The target is an HMA domain-containing protein from Flavobacteriaceae, and the sequence used here may be just one domain of it. The site lay mostly on strands and their adjoining loops, a lysine-rich surface with an exposed aspartate and several aromatic and aliphatic patches. The binder was a 117-residue nanobody, numbered here sequentially and not by an antibody scheme.

Target sequence: MKTLLFSLFLCLTFFTTQAQINSKTSDATLLVNGNECNKCSLELTREGLKKMTLATNSESVKIVSFKLKVPGCPTIHVYGHKFNHRGLSALKKASIGSRIAIFGIDTNKGVIKTSVRVTLK

Starting nanobody: EVQLVESGGGLVQPGGSLRLSCVGSGRTFSIDSMGWYRQAPGQEPEFLARIFLGGPIIYADSVKGRFTISRDLAKSTVYLQMDYLKPEDTAVYYCNANFEDSPDNAWGQGTQVTVSS

Predicted starting complex, target first:
Amino acid sequence: MKTLLFSLFLCLTFFTTQAQINSKTSDATLLVNGNECNKCSLELTREGLKKMTLATNSESVKIVSFKLKVPGCPTIHVYGHKFNHRGLSALKKASIGSRIAIFGIDTNKGVIKTSVRVTLK
Amino acid sequence: EVQLVESGGGLVQPGGSLRLSCVGSGRTFSIDSMGWYRQAPGQEPEFLARIFLGGPIIYADSVKGRFTISRDLAKSTVYLQMDYLKPEDTAVYYCNANFEDSPDNAWGQGTQVTVSS
């Protein structure tokens, strides 16, 4: 019995375990206002923020919820892919130069670990 | 530094019920929300439910009306009551914790649910 075959079996078992853990993360690419977020660091005007939406590059992977952090405000939980009334109200309070974070993204097919950082211009 | 342990899985007949538990330990004060995903072999993960510290709850449409998420804050525990189970509910069920002001997640090792005659 060759050590190589035993090593391949152990690697397969280990890889399966790691793949199962990693498969709970969605492979889909995040879209912000329809555009891929290569760096997920953006500068937007207040009008751009007003229209901000989240999606993925896959029609089968839908945003369920996300979190919004505006400096000086409590974290806002947003259900769906567009800002709710509370989110829009928090965004109105942001000063130019504020760094706004979008994170904690659930989809119907896994989490997206990418964070979006927006600087208000 | 948060560990999650699921329990309550098993074999159940179609139409039956199970209650899953997920106990958190470690720095549980940093948890903002807890939720459940499931994954069957060869399939993508499926979001089921999430409960936020403030009380809001989200369900996937596929389980709304059959599954109920709840929590016991004092025990750092989240529950998933699963009713009217179908063979399609067969999967490994994973507990998830999300943290305030961090994109990090904690996951349990999973508990098997098998719905079969």

All structures and outcomes were computed, and none was measured by experiment.

In the starting model, the nanobody's framework supplied much of the interface. Its Y37 hydrogen-bonded to target D106, E44 formed a salt bridge with target K109, F47 lay against target V64, D106 and N108, and P45, Y94 and W107 gathered around target K24. From CDR2, R50 paired with target D106, while F52, P56 and I58 covered target Y79. D32 in CDR1 and N98 and F99 in CDR3 converged on target K67.

The first trial was F52I, replacing a CDR2 phenylalanine that rested on target H77 and Y79. Carrying it, the binder was improved in predicted binding over the start, and it became the running best. The isoleucine kept the contact with H77 and gave up Y79, suggesting that a compact nonpolar group against the histidine was enough here.

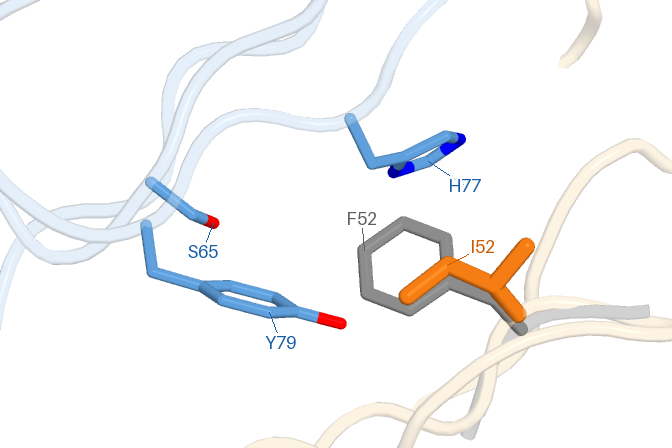
F52I beside target S65, H77 and Y79, with the old side chain in gray, the new one in orange and target residues in blue. Throughout, dashed lines are the polar contacts of just the one model drawn; a bond that most other predictions lack is treated as absent in the text.

Trial 2 combined D32L/I58T/N98Y/E100H. D32 made a salt bridge with target K67 and a hydrogen bond to target H77, I58 lay on target Y79, N98 hydrogen-bonded to K67, and the E100 backbone bonded to target T75. The set was predicted to leave the binder holding the target far less tightly. No reliable pose emerged. Removing two polar partners of K67 is a plausible cause, but no single replacement can be blamed.

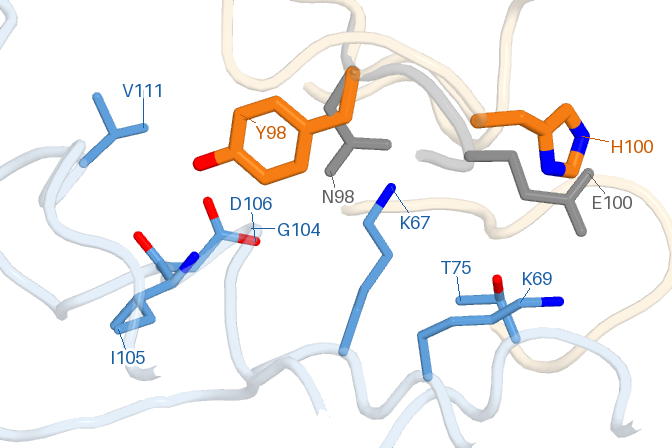
N98Y and E100H laid onto the earlier design's pose, with target residues including K67, T75 and D106.

Trial 3, S33H, changed a CDR1 serine that had no steady contact with the target. The binder bearing it was computed to engage the target less tightly than the running best. The histidine reached target K67 and H77, but hydrogen bonds were lost from binder D32 to H77 and from binder Y37 to the backbone of target T107. The ring probably gained its contacts by disturbing better ones.

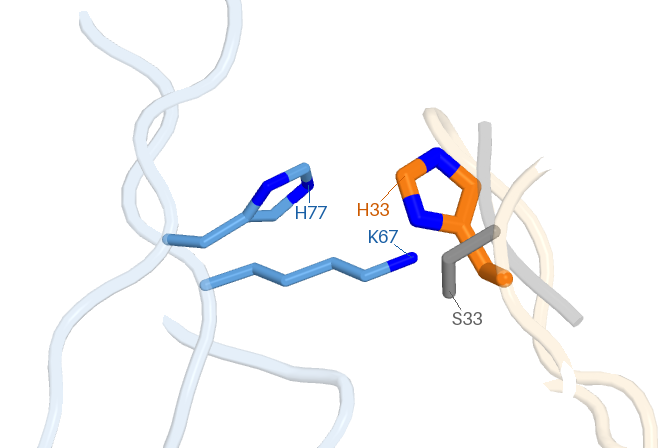
S33H with target K67 and H77.

Trial 4 was E100Y, at the CDR3 position whose backbone bonded to target T75. Versus the running best, it was predicted to bind about equally well, and it was not kept. The tyrosine only grazed target K67, T75 and F103, so the ring apparently found no useful place to settle.

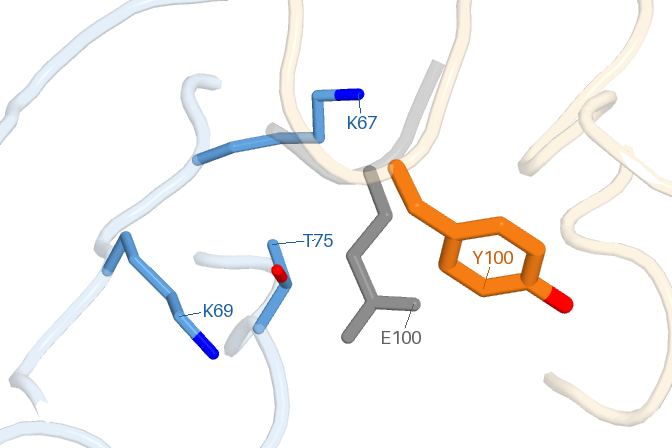
E100Y with target K67, K69 and T75.

In trial 5, I57F enlarged a CDR2 residue that just brushed target Y79. With this replacement, modelled binding was essentially unchanged, and the isoleucine stayed. The phenylalanine made no persistent target contact, as one would expect at the margin of the interface.

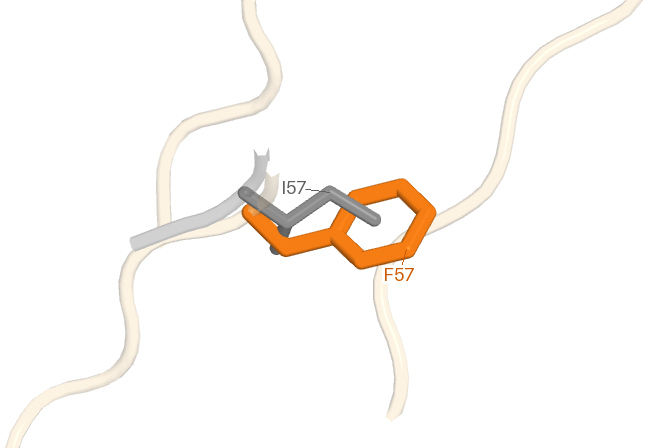
I57F, with no target residue close enough to be drawn.

Trial 6 brought D32R/P56L/D101L/S102N. D32 engaged target K67 and H77, and P56 rested on target Y79. In CDR3, D101 lightly touched target K69, T75 and F103, and S102 skimmed F103. These replacements were expected to leave the binder far more weakly bound, and the complex could not be modelled with confidence. An arginine in place of the aspartate beside K67 could turn attraction into repulsion, though that change was not tested alone.

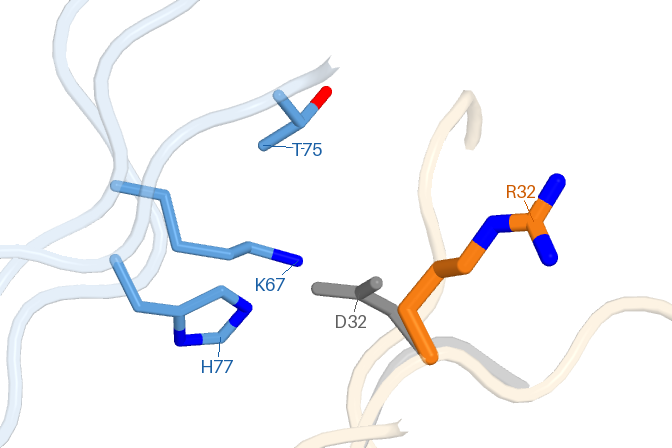
D32R laid onto the earlier design's pose, with target K67, T75 and H77.

Trial 7, S33A, removed the hydroxyl from the CDR1 serine that lacked a steady target partner. This binder was predicted to engage the target far less tightly than the running best. The alanine scarcely reached target H77, while binder F47 lost its packing on target D106 and binder N98 its hydrogen bond to target K67. Since both a larger and a smaller residue did worse, the serine may help organize its neighbors in a way that its direct contacts do not reveal.

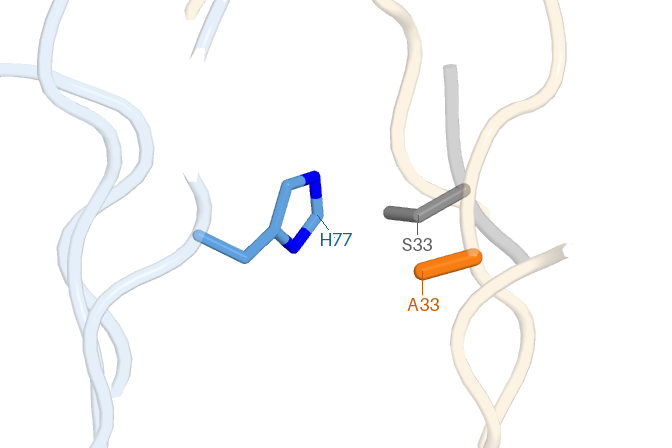
S33A with target H77.

Trial 8 was I52Y/P56M/S102F/N105Y. The old residues lay, respectively, on target H77, on target Y79, loosely by target F103 and on target V111. Against the running best, the variant was computed to bind about as well, and it was set aside. Binder Y52 hydrogen-bonded to target S65 and leaned on target K67 and H77, M56 moved to H77, and F102 still hardly met F103. Binder Y105 kept V111, packed against target G104 and bonded to the backbone of G104 and I105. The added contacts brought no net gain, perhaps because accommodating the larger side chains had its own cost.

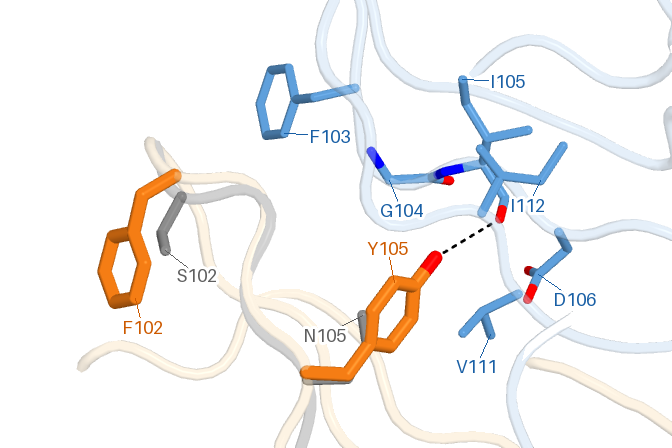
N105Y and S102F with target residues including F103, G104, I105 and V111.

Trial 9, F99L, altered a CDR3 residue that bonded to target K67 through its backbone. Carrying the leucine, the binder was greatly impaired in predicted binding. That bond disappeared, leaving only a faint contact with target F103. Binder D32 also lost its bond to target H77, although binder N98 gained packing on K67. The aromatic ring may support the loop's shape, which would explain why the side chain mattered at a position that contacted the target through its backbone.

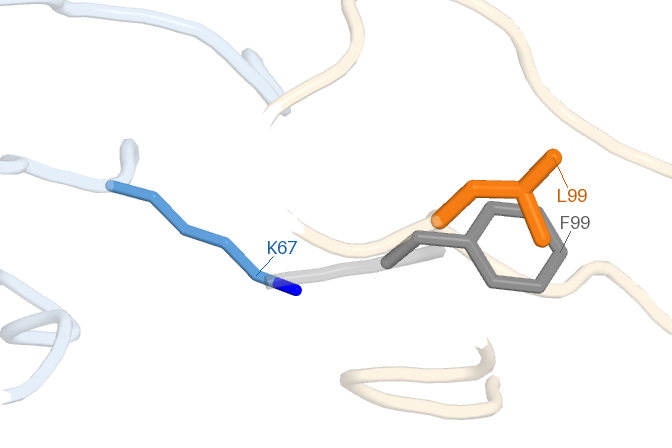
F99L with target K67.

Trial 10, D32L/N98D/F99V/S102M, changed three partners of target K67 along with the serine near target F103. By prediction, it left the binder gripping the target far less tightly. There was no trustworthy pose to inspect. Disruption around K67 seems a likely cause, and an acid at binder position 98 was evidently not enough to rescue this combination.

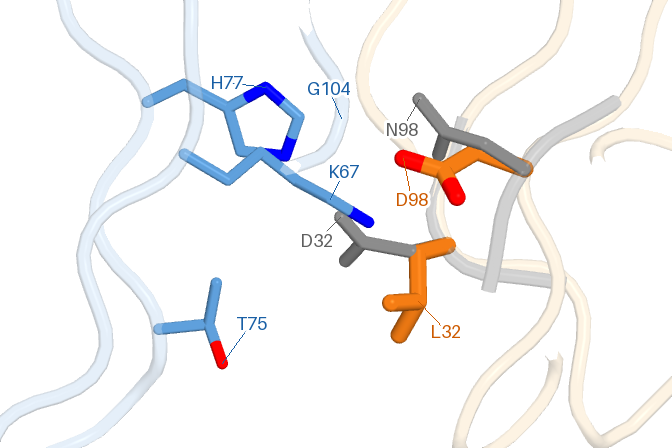
N98D and D32L laid onto the earlier design's pose, with target K67, T75, H77 and G104.

In trial 11, P56T replaced the CDR2 proline lying against target Y79. The binder bearing it was modelled as engaging less tightly than the running best, which still carried only F52I. The threonine had no steady target contact. Proline rings often pack well on aromatic faces, and losing that fit, or the proline's restraint on the loop, could account for the decline.

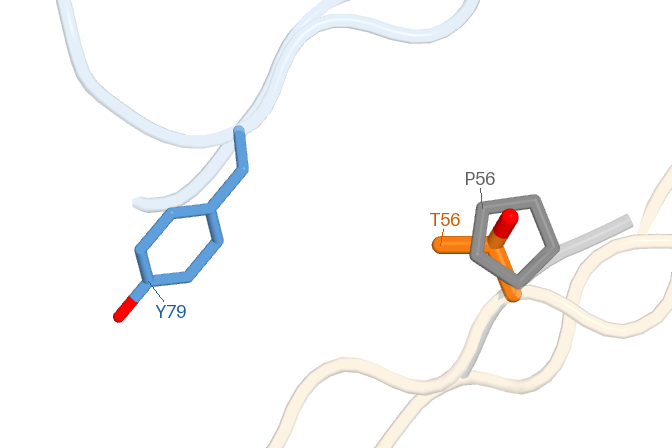
P56T with target Y79.

Trial 12, N98Q, added a methylene to the CDR3 amide that hydrogen-bonded to target K67. Versus the running best, it was predicted to bind better, and it was carried forward with F52I. The glutamine lay along target K67 and G104 and bonded to the G104 backbone. Binder P103 gained packing on target F103, while binder R50 lost packing on target D106 but kept the salt bridge. The extra length probably let the amide reach the target backbone while its stem rested on the lysine.

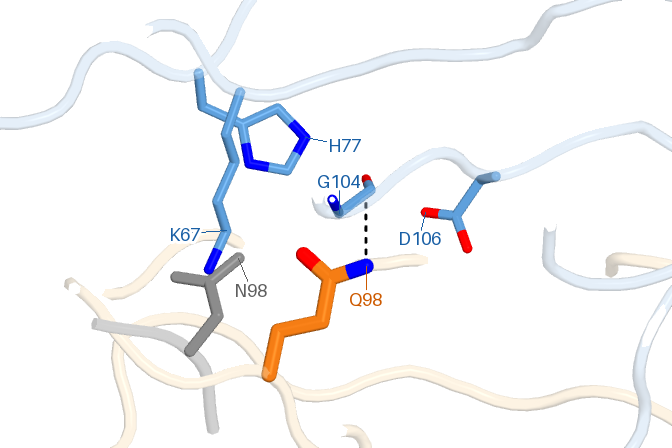
N98Q with target K67, H77, G104 and D106.

Trial 13 was S102N, at the CDR3 serine that skimmed target F103. Relative to the new running best, computed binding was about unchanged, and the replacement was not retained. The asparagine made the same marginal contact, suggesting that this position contributed little.

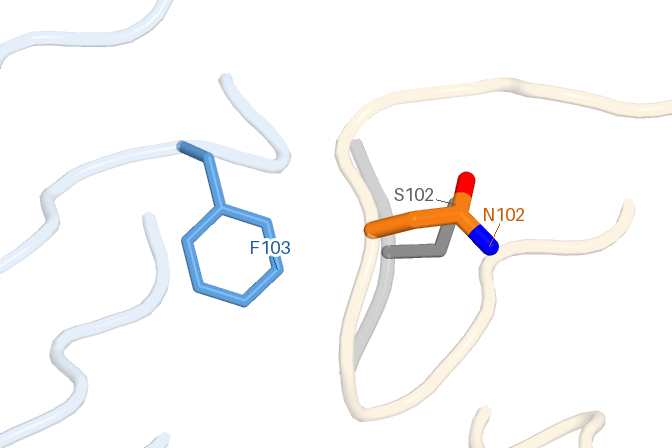
S102N with target F103.

Trial 14 combined R50K/F99L/E100Y/S102P. R50 paired with target D106, the backbones of F99 and E100 bonded to target K67 and T75 respectively, and S102 lay near target F103. The combination was predicted to leave the binder far less tightly bound. The pose shifted, and none of the three new CDR3 residues held a steady contact. Binder K50 kept the salt bridge and bonded to target S65, but brought its positive charge close to K67. Binder Q98 exchanged packing on target G104 for bonds to K67 and D106, and binder F47 came off D106. F99L had been damaging alone and may explain much of this, so the effect of R50K remains uncertain.

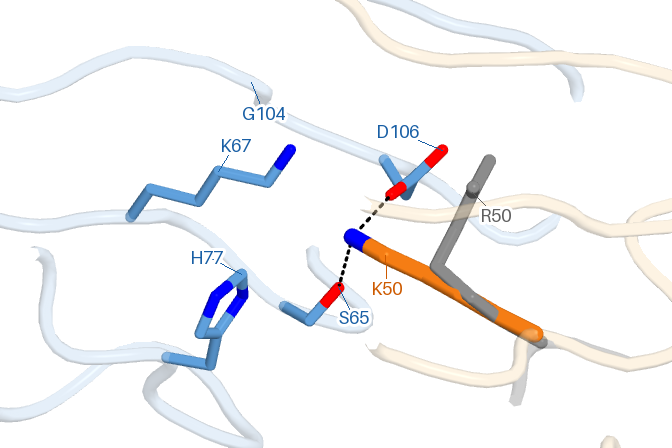
R50K with target S65, K67, H77, G104 and D106.

Trial 15 was D32Q/I52P/F99Y/D101R. D32 and the F99 backbone engaged target K67, I52 rested on target H77, and D101 grazed target K69 and T75. The binder bearing these replacements was predicted to engage more tightly than the running best, and all four were kept. Q32 hydrogen-bonded to K67 and packed against it and T75, while P52 stayed on H77. Binder S33 gained a bond to K67, and binder R50 gained packing on H77 and target D106. Y99 only brushed K67 and target F103, and R101 sat near the like charge of K69. Neither the salt bridge at position 32 nor the backbone bond at 99 was therefore indispensable. The rearranged contacts around K67 may have outweighed those losses, but the credit cannot be divided among the replacements.

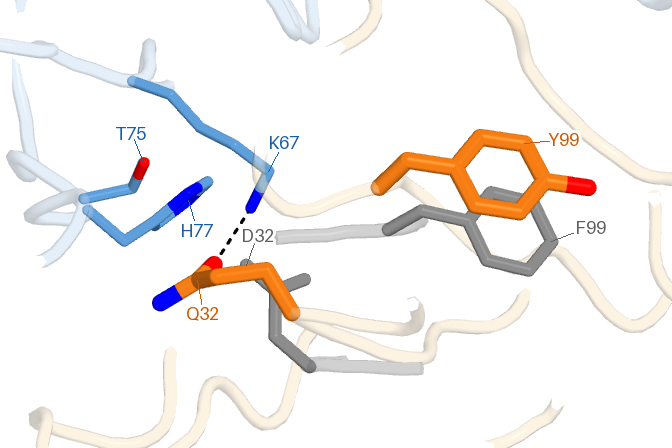
D32Q and F99Y with target K67, T75 and H77.

Trial 16 introduced Q32M/G55S/S102G/P103Y. Q32 held target K67 and T75, whereas the others made only glancing contacts: G55 in CDR2 with target R86, S102 with target F103, and P103 with target F103, K113 and S115. Versus the running best, the variant was predicted to bind far worse, and it was dropped. S55 bonded to R86, Y103 packed against F103 and S115, G102 remained marginal, and binder P56 engaged target Y79. However, M32 had no steady contact, binder Q98 lost its packing on K67, and binder E100 lost hydrogen bonds to T75. Gains at the rim apparently could not pay for losses at the center.

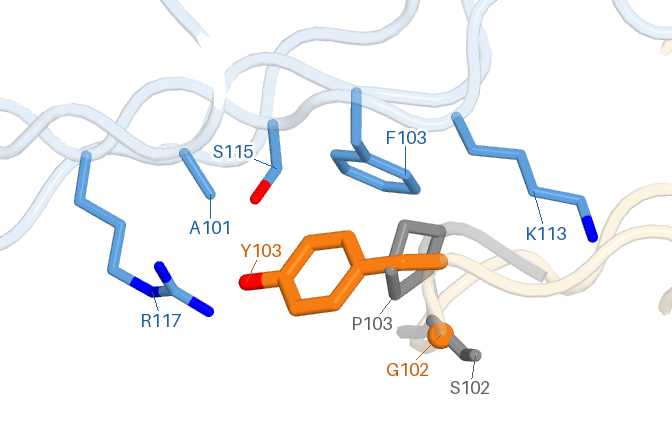
P103Y and S102G with target residues including F103, K113 and S115.

The best design overall came from trial 15 and differed from the start by D32Q/F52P/N98Q/F99Y/D101R. It was predicted to bind far better than the starting nanobody, with a confidently modelled interface.

Final nanobody: EVQLVESGGGLVQPGGSLRLSCVGSGRTFSIQSMGWYRQAPGQEPEFLARIPLGGPIIYADSVKGRFTISRDLAKSTVYLQMDYLKPEDTAVYYCNAQYERSPDNAWGQGTQVTVSS

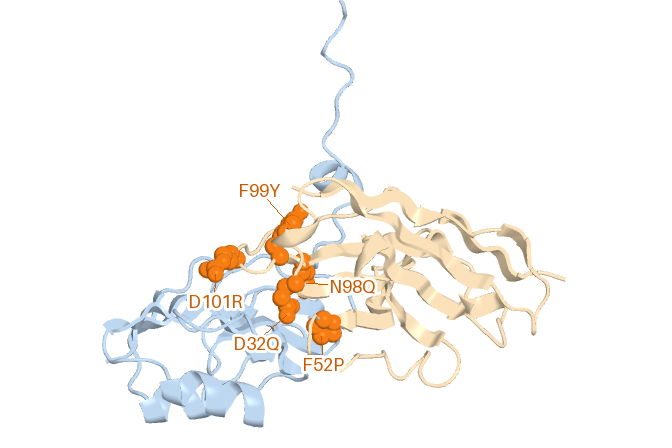
The whole final complex, with the target in pale blue, the binder in pale orange and side chains that differ from the start as orange spheres.

The predictions favor a binder that surrounds target K67 with hydrogen-bonding side chains, best realized here by glutamine at 32, serine at 33 and glutamine at 98, with binder E100 holding target T75 nearby. They favor an aromatic residue at binder position 99, a compact nonpolar one at 52 against target H77, and proline over threonine at 56. In the best model, target D106 was held by binder Y37, R50 and Q98, and target Y79 by binder I58. Binder E44 paired with target K109, and P45, F47, Y94 and W107 provided broad packing, although these framework positions were never varied.

The predictions argue against histidine or alanine at binder position 33 and leucine at 99. Every combination with a hydrophobic or positive residue at 32 also fared badly, though none isolated that change. Added bulk at 57, 100 or 102 brought no predicted benefit, and new peripheral contacts appear to be a poor trade for the polar network around target K67 and T75.